Design review: a minibinder against bacterial peptide deformylase

Target sequence: MKIVYYPHPSLRHAAKPLTHIDAEVRKQAEQMLELMYAHKGLGLAAPQVALPYRLLVMNFAGDPNQKDKECVAINPQLIEKKGGMIDASEGCLSFPDLYQKVRRAKTVVVRAYDLNGQLYEMTASDLPARLWQHEIDHLDGILYIDKMGPLGKIAARGMLKEFEQKYRRAQEKGDIATDADIERILQELEAKA

Starting binder, 63 residues: MVLPNGDYYIREARTLTPAQFLEYYPVVMRLLSALDGADDRTARRVRRWFRRRRRRVLRRLAR

Co-folded model of the target and the binder:
């Protein structure tokens, strides 16, 4: 399992709900947590590992030793946004070293299933709320770069071009599949969900 | 998601007016407080820098 980088097609592919939680889903969630912690992330979405599923992994403290802050979310739903909008800088593991101010709701109410198939509801504020909104956007093919203002877009232009060039060069070398092959693989994976 | 490194927050804060900094201060402090108890020296360093700057800004405005 590897993190995919912008502009990999999986990042724009709308994720499908999971209809069952089996041993493969449990294994994929564990591998995603390991990748998240290895890259010092607070959260990772299945599209970021080329899986077209509505599956998130998070740690609200960013600390593998604080298991009470660890969270797996299957088929998450954002029920409510409240407390106004807050601008703060965030990054994404699919965009190394790119940080942008993004406006997010201060408080959210989220509903999701855990790995045991148990429904839970969480009210979150500040960093946990920002994290939930960032990761749920991934499941809809929405990236934080879509939420930049005009000045942010100008400031990020060089790095985004560099990500695109690196990605296309890797495809030319055969290190990454063509976009068409990636899209076909994603469709095959969806059929198994 | 990942948070910016500590130098990023400090550079960002240096671009702000005193009034803008005072508005941003509680936002950054609340975000980084979620990392309390982790072995993350960067978050502690950034919060310390922000506290020192807030004290300086408030002293200047009190004159």
């Amino acid at each position: 399992m590897k993190i995919v980088y912008y502009p990999h097609p999986s990042l724009r592919h709308a994720a499908k709900p999971l209809t069952h939680i089996d041993a493969e889903v449990r294994k994929q969630a564990e591998q995603m947590l390991e990748l998240m912690y290895a890259h010092k992330g607070l959260g990772l979405a299945a599209p970021q590992v080329a899986l077209p599923y509505r599956l998130l992994v998070m740690n609200f403290a960013g600390d593998p030793n604080q298991k009470d802050k660890e969270c797996v979310a299957i088929n998450p739903q954002l029920i409510e946004k409240k407390g106004g909008m807050i601008d703060a800088s965030e990054g994404c593991l699919s965009f190394p070293d790119l940080y942008q101010k993004v406006r997010r709701a201060k408080t959210v109410v989220v509903r999701a299933y855990d790995l045991n198939g148990q429904l839970y509801e969480m009210t979150a504020s500040d960093l946990p709320a920002r994290l939930w909104q960032h990761e749920i956007d991934h499941l809809d093919g929405i990236l934080y770069i879509d939420k930049m203002g005009p000045l942010g877009k100008i400031a990020a232009r060089g790095m985004l071009k560099e990500f695109e060039q690196k990605y296309r060069r890797a495809q030319e070398k055969g290190d990454i599949a063509t976009d068409a092959d990636i899209e076909r693989i994603l469709q095959e994976l969806e059929a198994k969900a | 998601m990942v948070l910016p490194n500590g130098d990023y927050y400090i550079r960002e804060a240096r671009t702000l007016t005193p009034a803008q900094f005072l508005e941003y201060y509680p936002v950054v402090m609340r975000l980084l407080s979620a990392l309390d108890g982790a072995d993350d020296r960067t978050a502690r360093r950034v919060r310390r820098w922000f506290r020192r700057r807030r004290r300086r800004v408030l002293r200047r405005l009190a004159r």

The target, peptide deformylase, removes the formyl group from the N-terminal methionine of new bacterial proteins. The binder's N-terminal loop lies in a site formed by target L42 and G43, the stretch from S89 to L93, and the helix bearing R130 to E135. Binder helix 1 meets target S89, Y99 and K101, while helix 2 runs past target I86, D126, L127 and A61.

All structures and outcomes here come from computational prediction, and none has been confirmed by experiment. Each candidate makes changes to the binder and is compared with the incumbent, the best design so far.

The first candidate combines A38Q, T42N and R47A. A38 in helix 2 rests on target D63, while T42 and R47 in helix 3 make no steady contact. The predicted consequence for complex formation is a loss. Q38 hydrogen-bonds to the backbone of target K40 and G62, but binder L3 and A34 leave target L127, and binder L35 leaves target A61. The lost packing may outweigh the new bonds, though no one change can be blamed.

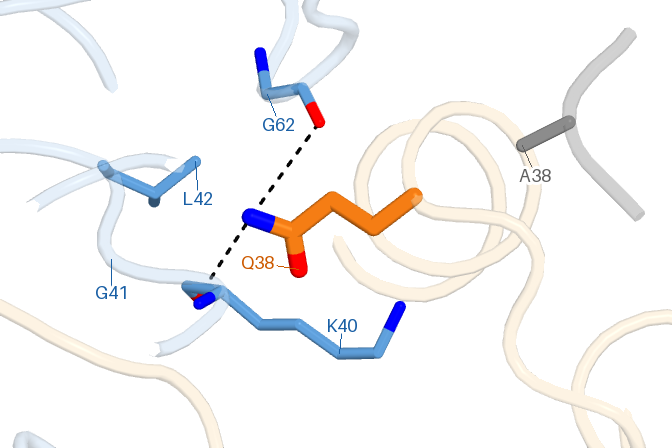
A38Q near target K40, L42 and G62, with the old side chain in gray, the new one in orange and target residues in blue. Only one of the repeated predictions is pictured each time, with dashes for its possible hydrogen bonds; the text counts only contacts that most of the models share.

Next come V2E and R30P. V2 pairs its backbone with target G91 and lies against C92 and L93. R30, in helix 2, forms a salt bridge with target D126 but sits near the like charge of K106. With these changes, the modelled interaction is severely undermined. E2 keeps the backbone bond and trades target C92 for Y99, P30 only grazes target L127, and binder E12 loses its bond to target S89. A charge on a hydrophobic patch and a proline within a helix are both plausible costs.

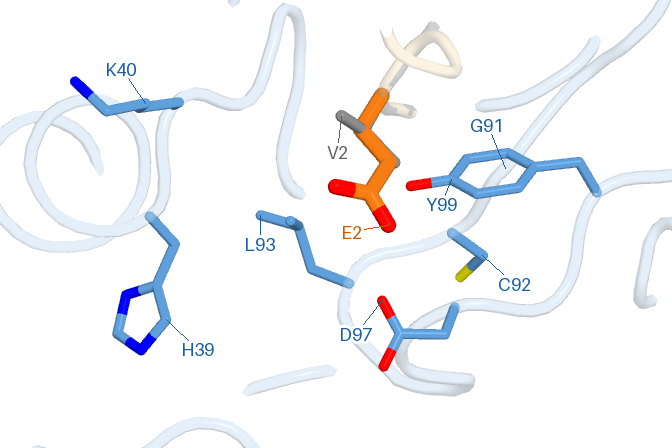
V2E with target G91, C92, L93 and Y99.

M1K and V2Q alter the tip of the loop, including the V2 contact with target C92 and L93. M1 makes backbone bonds to target L42, G43 and E135 and nestles among E90, R130, L131 and H134. The pair seems to diminish predicted affinity greatly. No reliable pose emerges, perhaps because these pockets prefer nonpolar side chains.

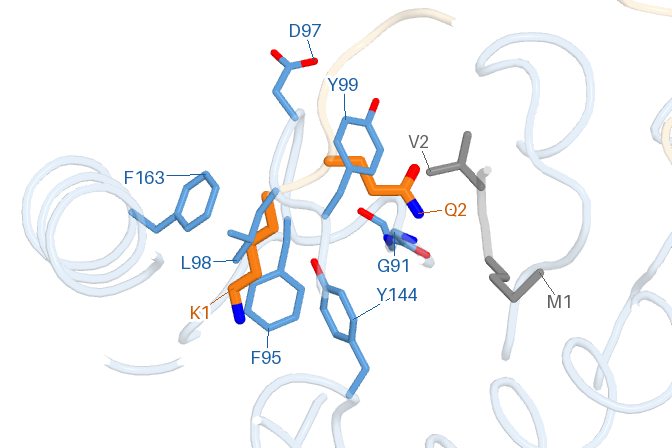
M1K and V2Q overlaid on the incumbent's pose, with target G91, C92 and Y99.

L31K and A38I replace the helix 2 residues that touch target L127 and D63, respectively. They are predicted to be highly detrimental to binding. The model cannot place the binder with confidence. Lysine would bring a charge against the target's leucine, though I38 may also contribute.

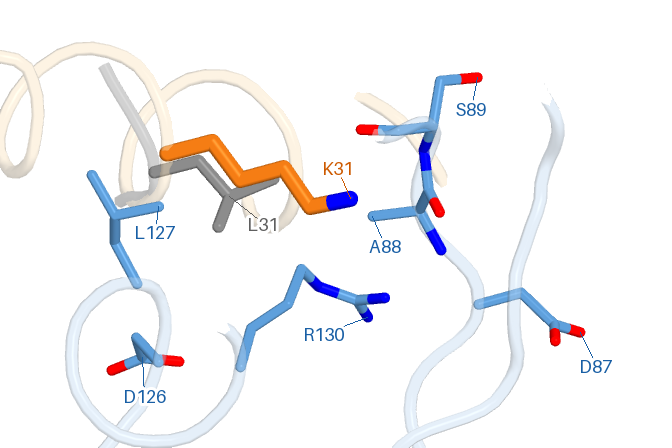
L31K overlaid on the incumbent's pose, near target D126, L127 and R130.

Another candidate pairs L31K with E12I. Besides L31 on target L127, this replaces a helix 1 glutamate that hydrogen-bonds to target S89 and leans on K101. This binder is expected to grip the target far worse. Its placement is again uncertain. L31K is the shared suspect, but isoleucine also cannot make the side-chain bond of E12.

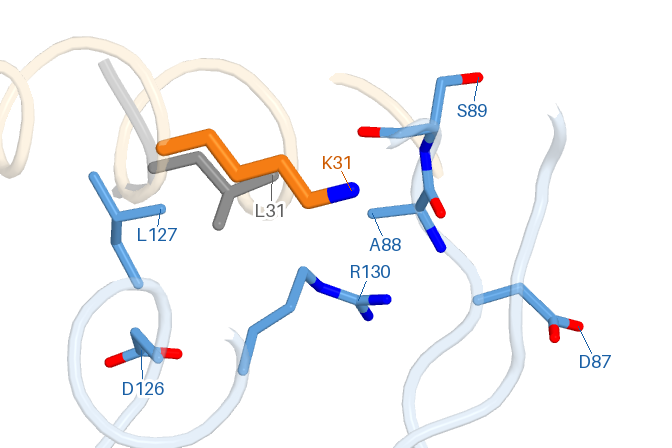
L31K overlaid on the incumbent's pose, with target A88, S89 and L127.

R30K and L31N change the neighbors that contact target D126 and L127. For complex formation, the prediction is a large loss. No dependable pose results. Lysine preserves the charge at position 30, so the smaller, polar N31 seems the likelier cause.

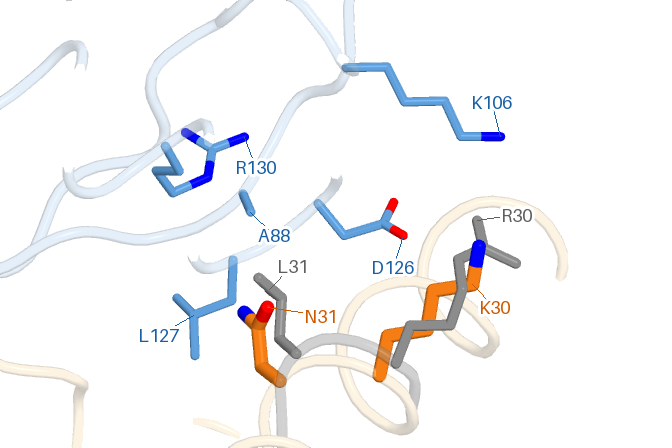
R30K and L31N with target K106, D126 and L127.

A34L and L35W enlarge two helix 2 residues that sit against target L127 and A61, respectively. The computed interaction is badly weakened. The binder finds no settled position, possibly because this face lacks room for so much added bulk.

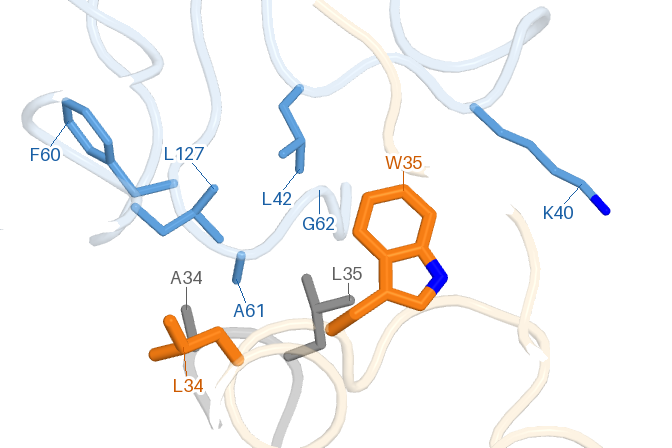
A34L and L35W with target L42, A61 and L127.

M1S and D36L replace the methionine beside target L131 and H134 and a helix 2 aspartate that just brushes target Q66. They appear to cut predicted affinity sharply. The complex is not confidently modelled. Since D36 makes so little contact, the likelier explanation is that serine leaves the methionine pocket unfilled.

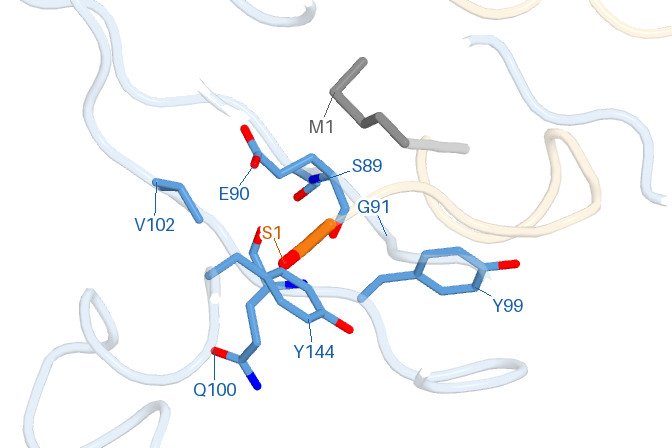
M1S overlaid on the incumbent's pose, near target S89, E90 and G91.

G6A, V27L and R30Q come together. G6 in helix 1 has no steady contact, V27 touches target I86, and R30 bridges to target D126 near K106. The set is predicted to benefit binding, and it becomes the incumbent. L27 lies against target D126 and L127, and Q30 contacts L127 and hydrogen-bonds to its backbone. Binder E12 adds contact with target A88 and a bond to the S89 backbone, although binder L3 and A34 slip off target L127. The longer leucine, relief of repulsion from target K106 and the helix preference of alanine could all help.

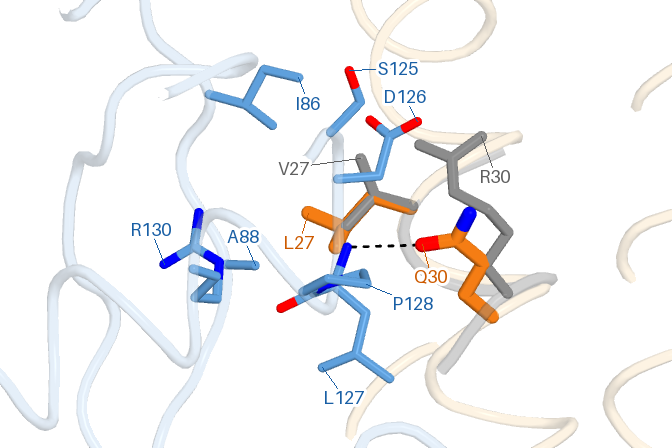
V27L and R30Q with target I86, D126, L127 and P128.

P4L and Y24H replace a loop proline on target Y99 and a helix 2 tyrosine now on target A88. The modelled grip is much worse. No pose is trustworthy. Proline may hold the loop in shape, but its role cannot be separated from that of the tyrosine.

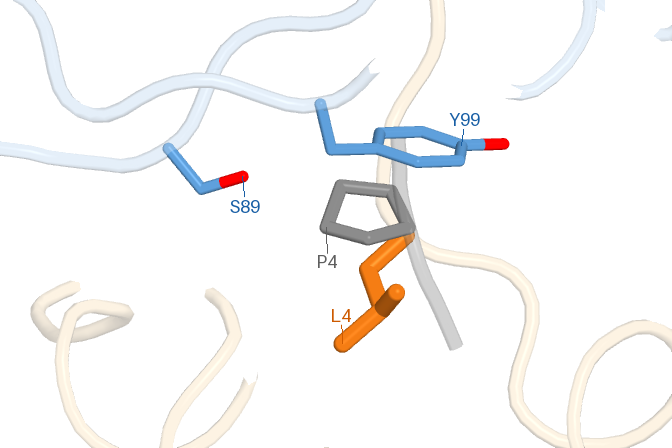
P4L with target S89 and Y99.

Q30R and R53E restore arginine where glutamine bonds to the target L127 backbone, and reverse a helix 3 charge that has no steady target contact. The computed result is a heavy loss in complex formation. The binder's position is unresolved. Arginine gives a bound pose in the starting design, so any fault in it probably depends on its surroundings, which now include binder L27.

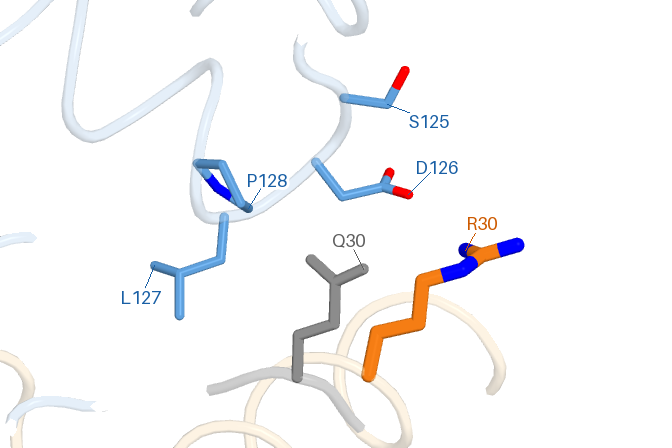
Q30R with target D126, L127 and P128.

L27E, Q30S and L31I change three residues that meet target L127, with L27 also touching D126. The predicted interaction is strongly undermined. I31 still contacts target L127, and E27 forms a salt bridge with target R130, but S30 loses the backbone bond and makes only glancing contact. The new ion pair apparently fails to repay the thinner cover on target L127.

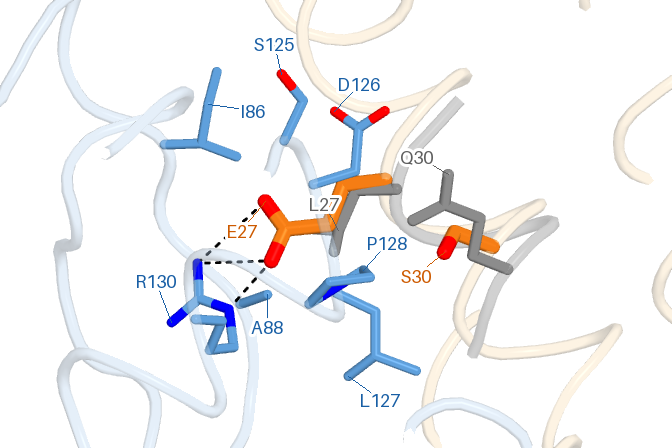
L27E and Q30S with target D126, L127 and R130.

P4N and Q30R replace the proline on target Y99 and the glutamine on target L127. Expected affinity falls steeply. The model offers no convincing pose. A looser loop or the loss of the glutamine's bond could explain it, and neither is tested alone.

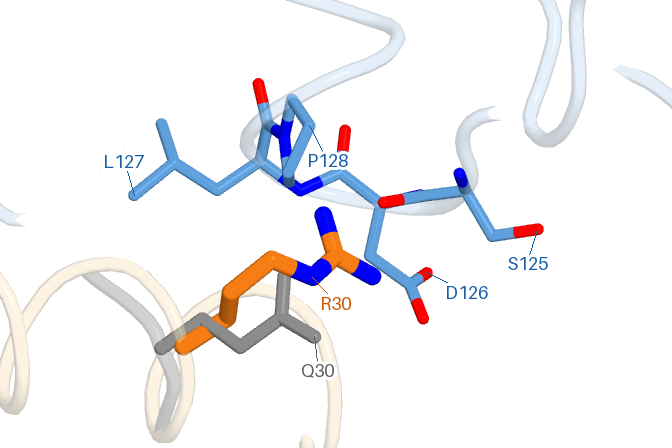
Q30R overlaid on the incumbent's pose, with target S125, D126 and L127.

M1K, E12L and L27H affect the methionine in its pocket, the glutamate bonded to target S89, and the leucine on target D126 and L127. Together they are predicted to harm binding severely. No credible complex forms in the model. Each swaps polar character for nonpolar or the reverse, so any could be responsible.

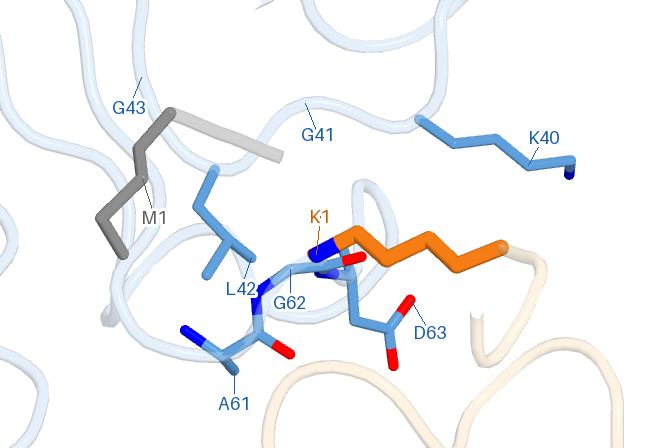
M1K overlaid on the incumbent's pose, near target G41, L42 and G43.

E12P and L31M replace the residue contacting target A88, S89 and K101 and a leucine on target L127. This binder is expected to hold the target far less well. Its pose is indeterminate. Methionine stays hydrophobic, which casts more suspicion on proline, since it removes the side-chain bond and may distort helix 1.

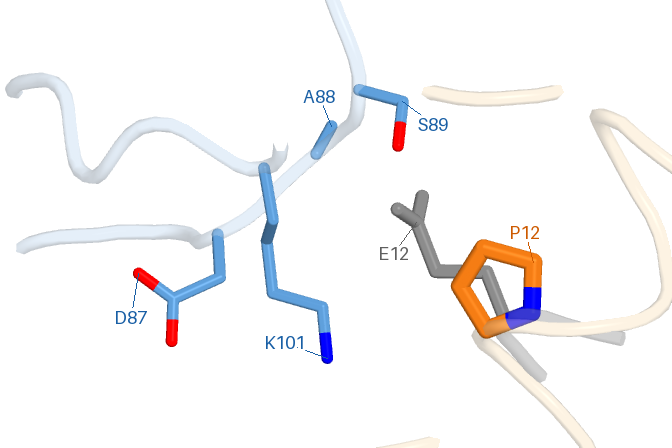
E12P overlaid on the incumbent's pose, with target A88, S89 and K101.

E23D and A38Q both fall in helix 2, where E23 skims target I86 and A38 now has no steady contact. The predicted effect on complex formation is a gain, and this candidate becomes the incumbent. D23 remains marginal, while Q38 reaches target K40 and G62 and hydrogen-bonds to their backbone. Those bonds plausibly help. They also appear in the first candidate, where packing is lost elsewhere, so their value seems to depend on the accompanying residues.

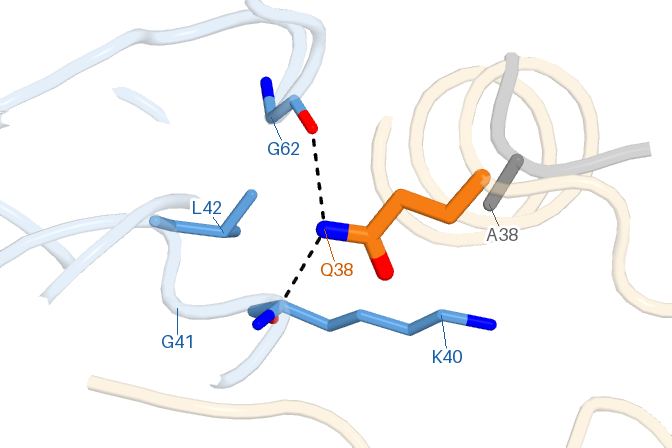
A38Q with target K40, G41, L42 and G62.

Y8T and A34V replace a helix 1 tyrosine on target S89 and Y99 and an alanine in faint contact with target L42, A61 and L127. The modelled interaction is reinforced, and both changes are carried forward. V34 settles against target L42 and A61. T8 hardly reaches target S89, but binder P4 and Y9 now contact it, with Y9 bonding to its backbone. Valine may fill a small gap, and the smaller threonine may let its neighbors approach.

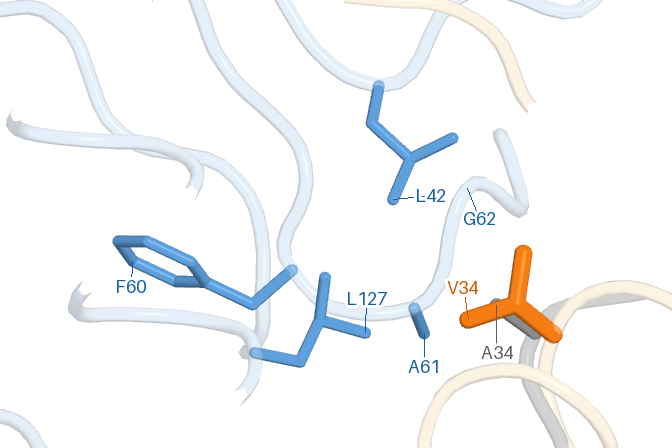
A34V with target L42, A61 and L127.

That candidate is the best overall, carrying G6A, Y8T, E23D, V27L, R30Q, A34V and A38Q. It has a confidently modelled interface and is predicted to bind far better than the starting design.

Final binder: MVLPNADTYIREARTLTPAQFLDYYPLVMQLLSVLDGQDDRTARRVRRWFRRRRRRVLRRLAR

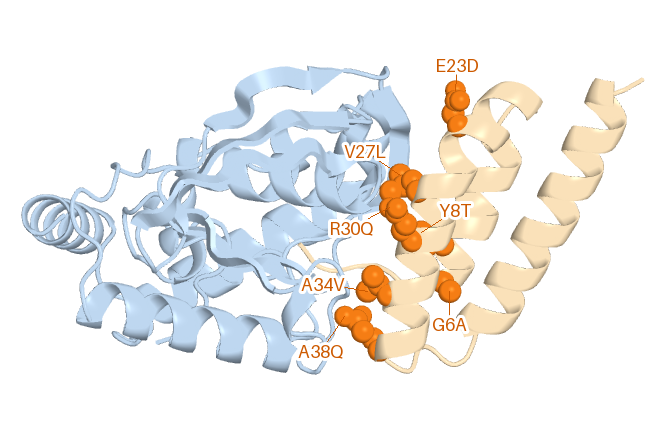
The final complex, with the target in pale blue, the binder in pale orange and side chains that differ from the start as orange spheres.

Because changes always come in groups, preferences at single positions remain inferences. The predictions favor a binder loop with methionine at position 1 beside target L131 and H134, a small hydrophobic valine at 2 against target C92 and L93, and proline at 4 on target Y99. In helix 1, they favor Y9 and E12 hydrogen-bonding to target S89. In helix 2, they favor leucines at 27 and 31 on target L127, a modest hydrophobe at 34 against target L42 and A61, and glutamines at 30 and 38 that reach the backbone of target L127 and K40.

The predictions disfavor polar or charged replacements at binder positions 1, 2, 27 and 31, prolines in the contacting helices, and large side chains at 34 and 35 together. Even conservative replacements of binder L31 appear only in candidates that fare much worse, so leucine is the safest choice there.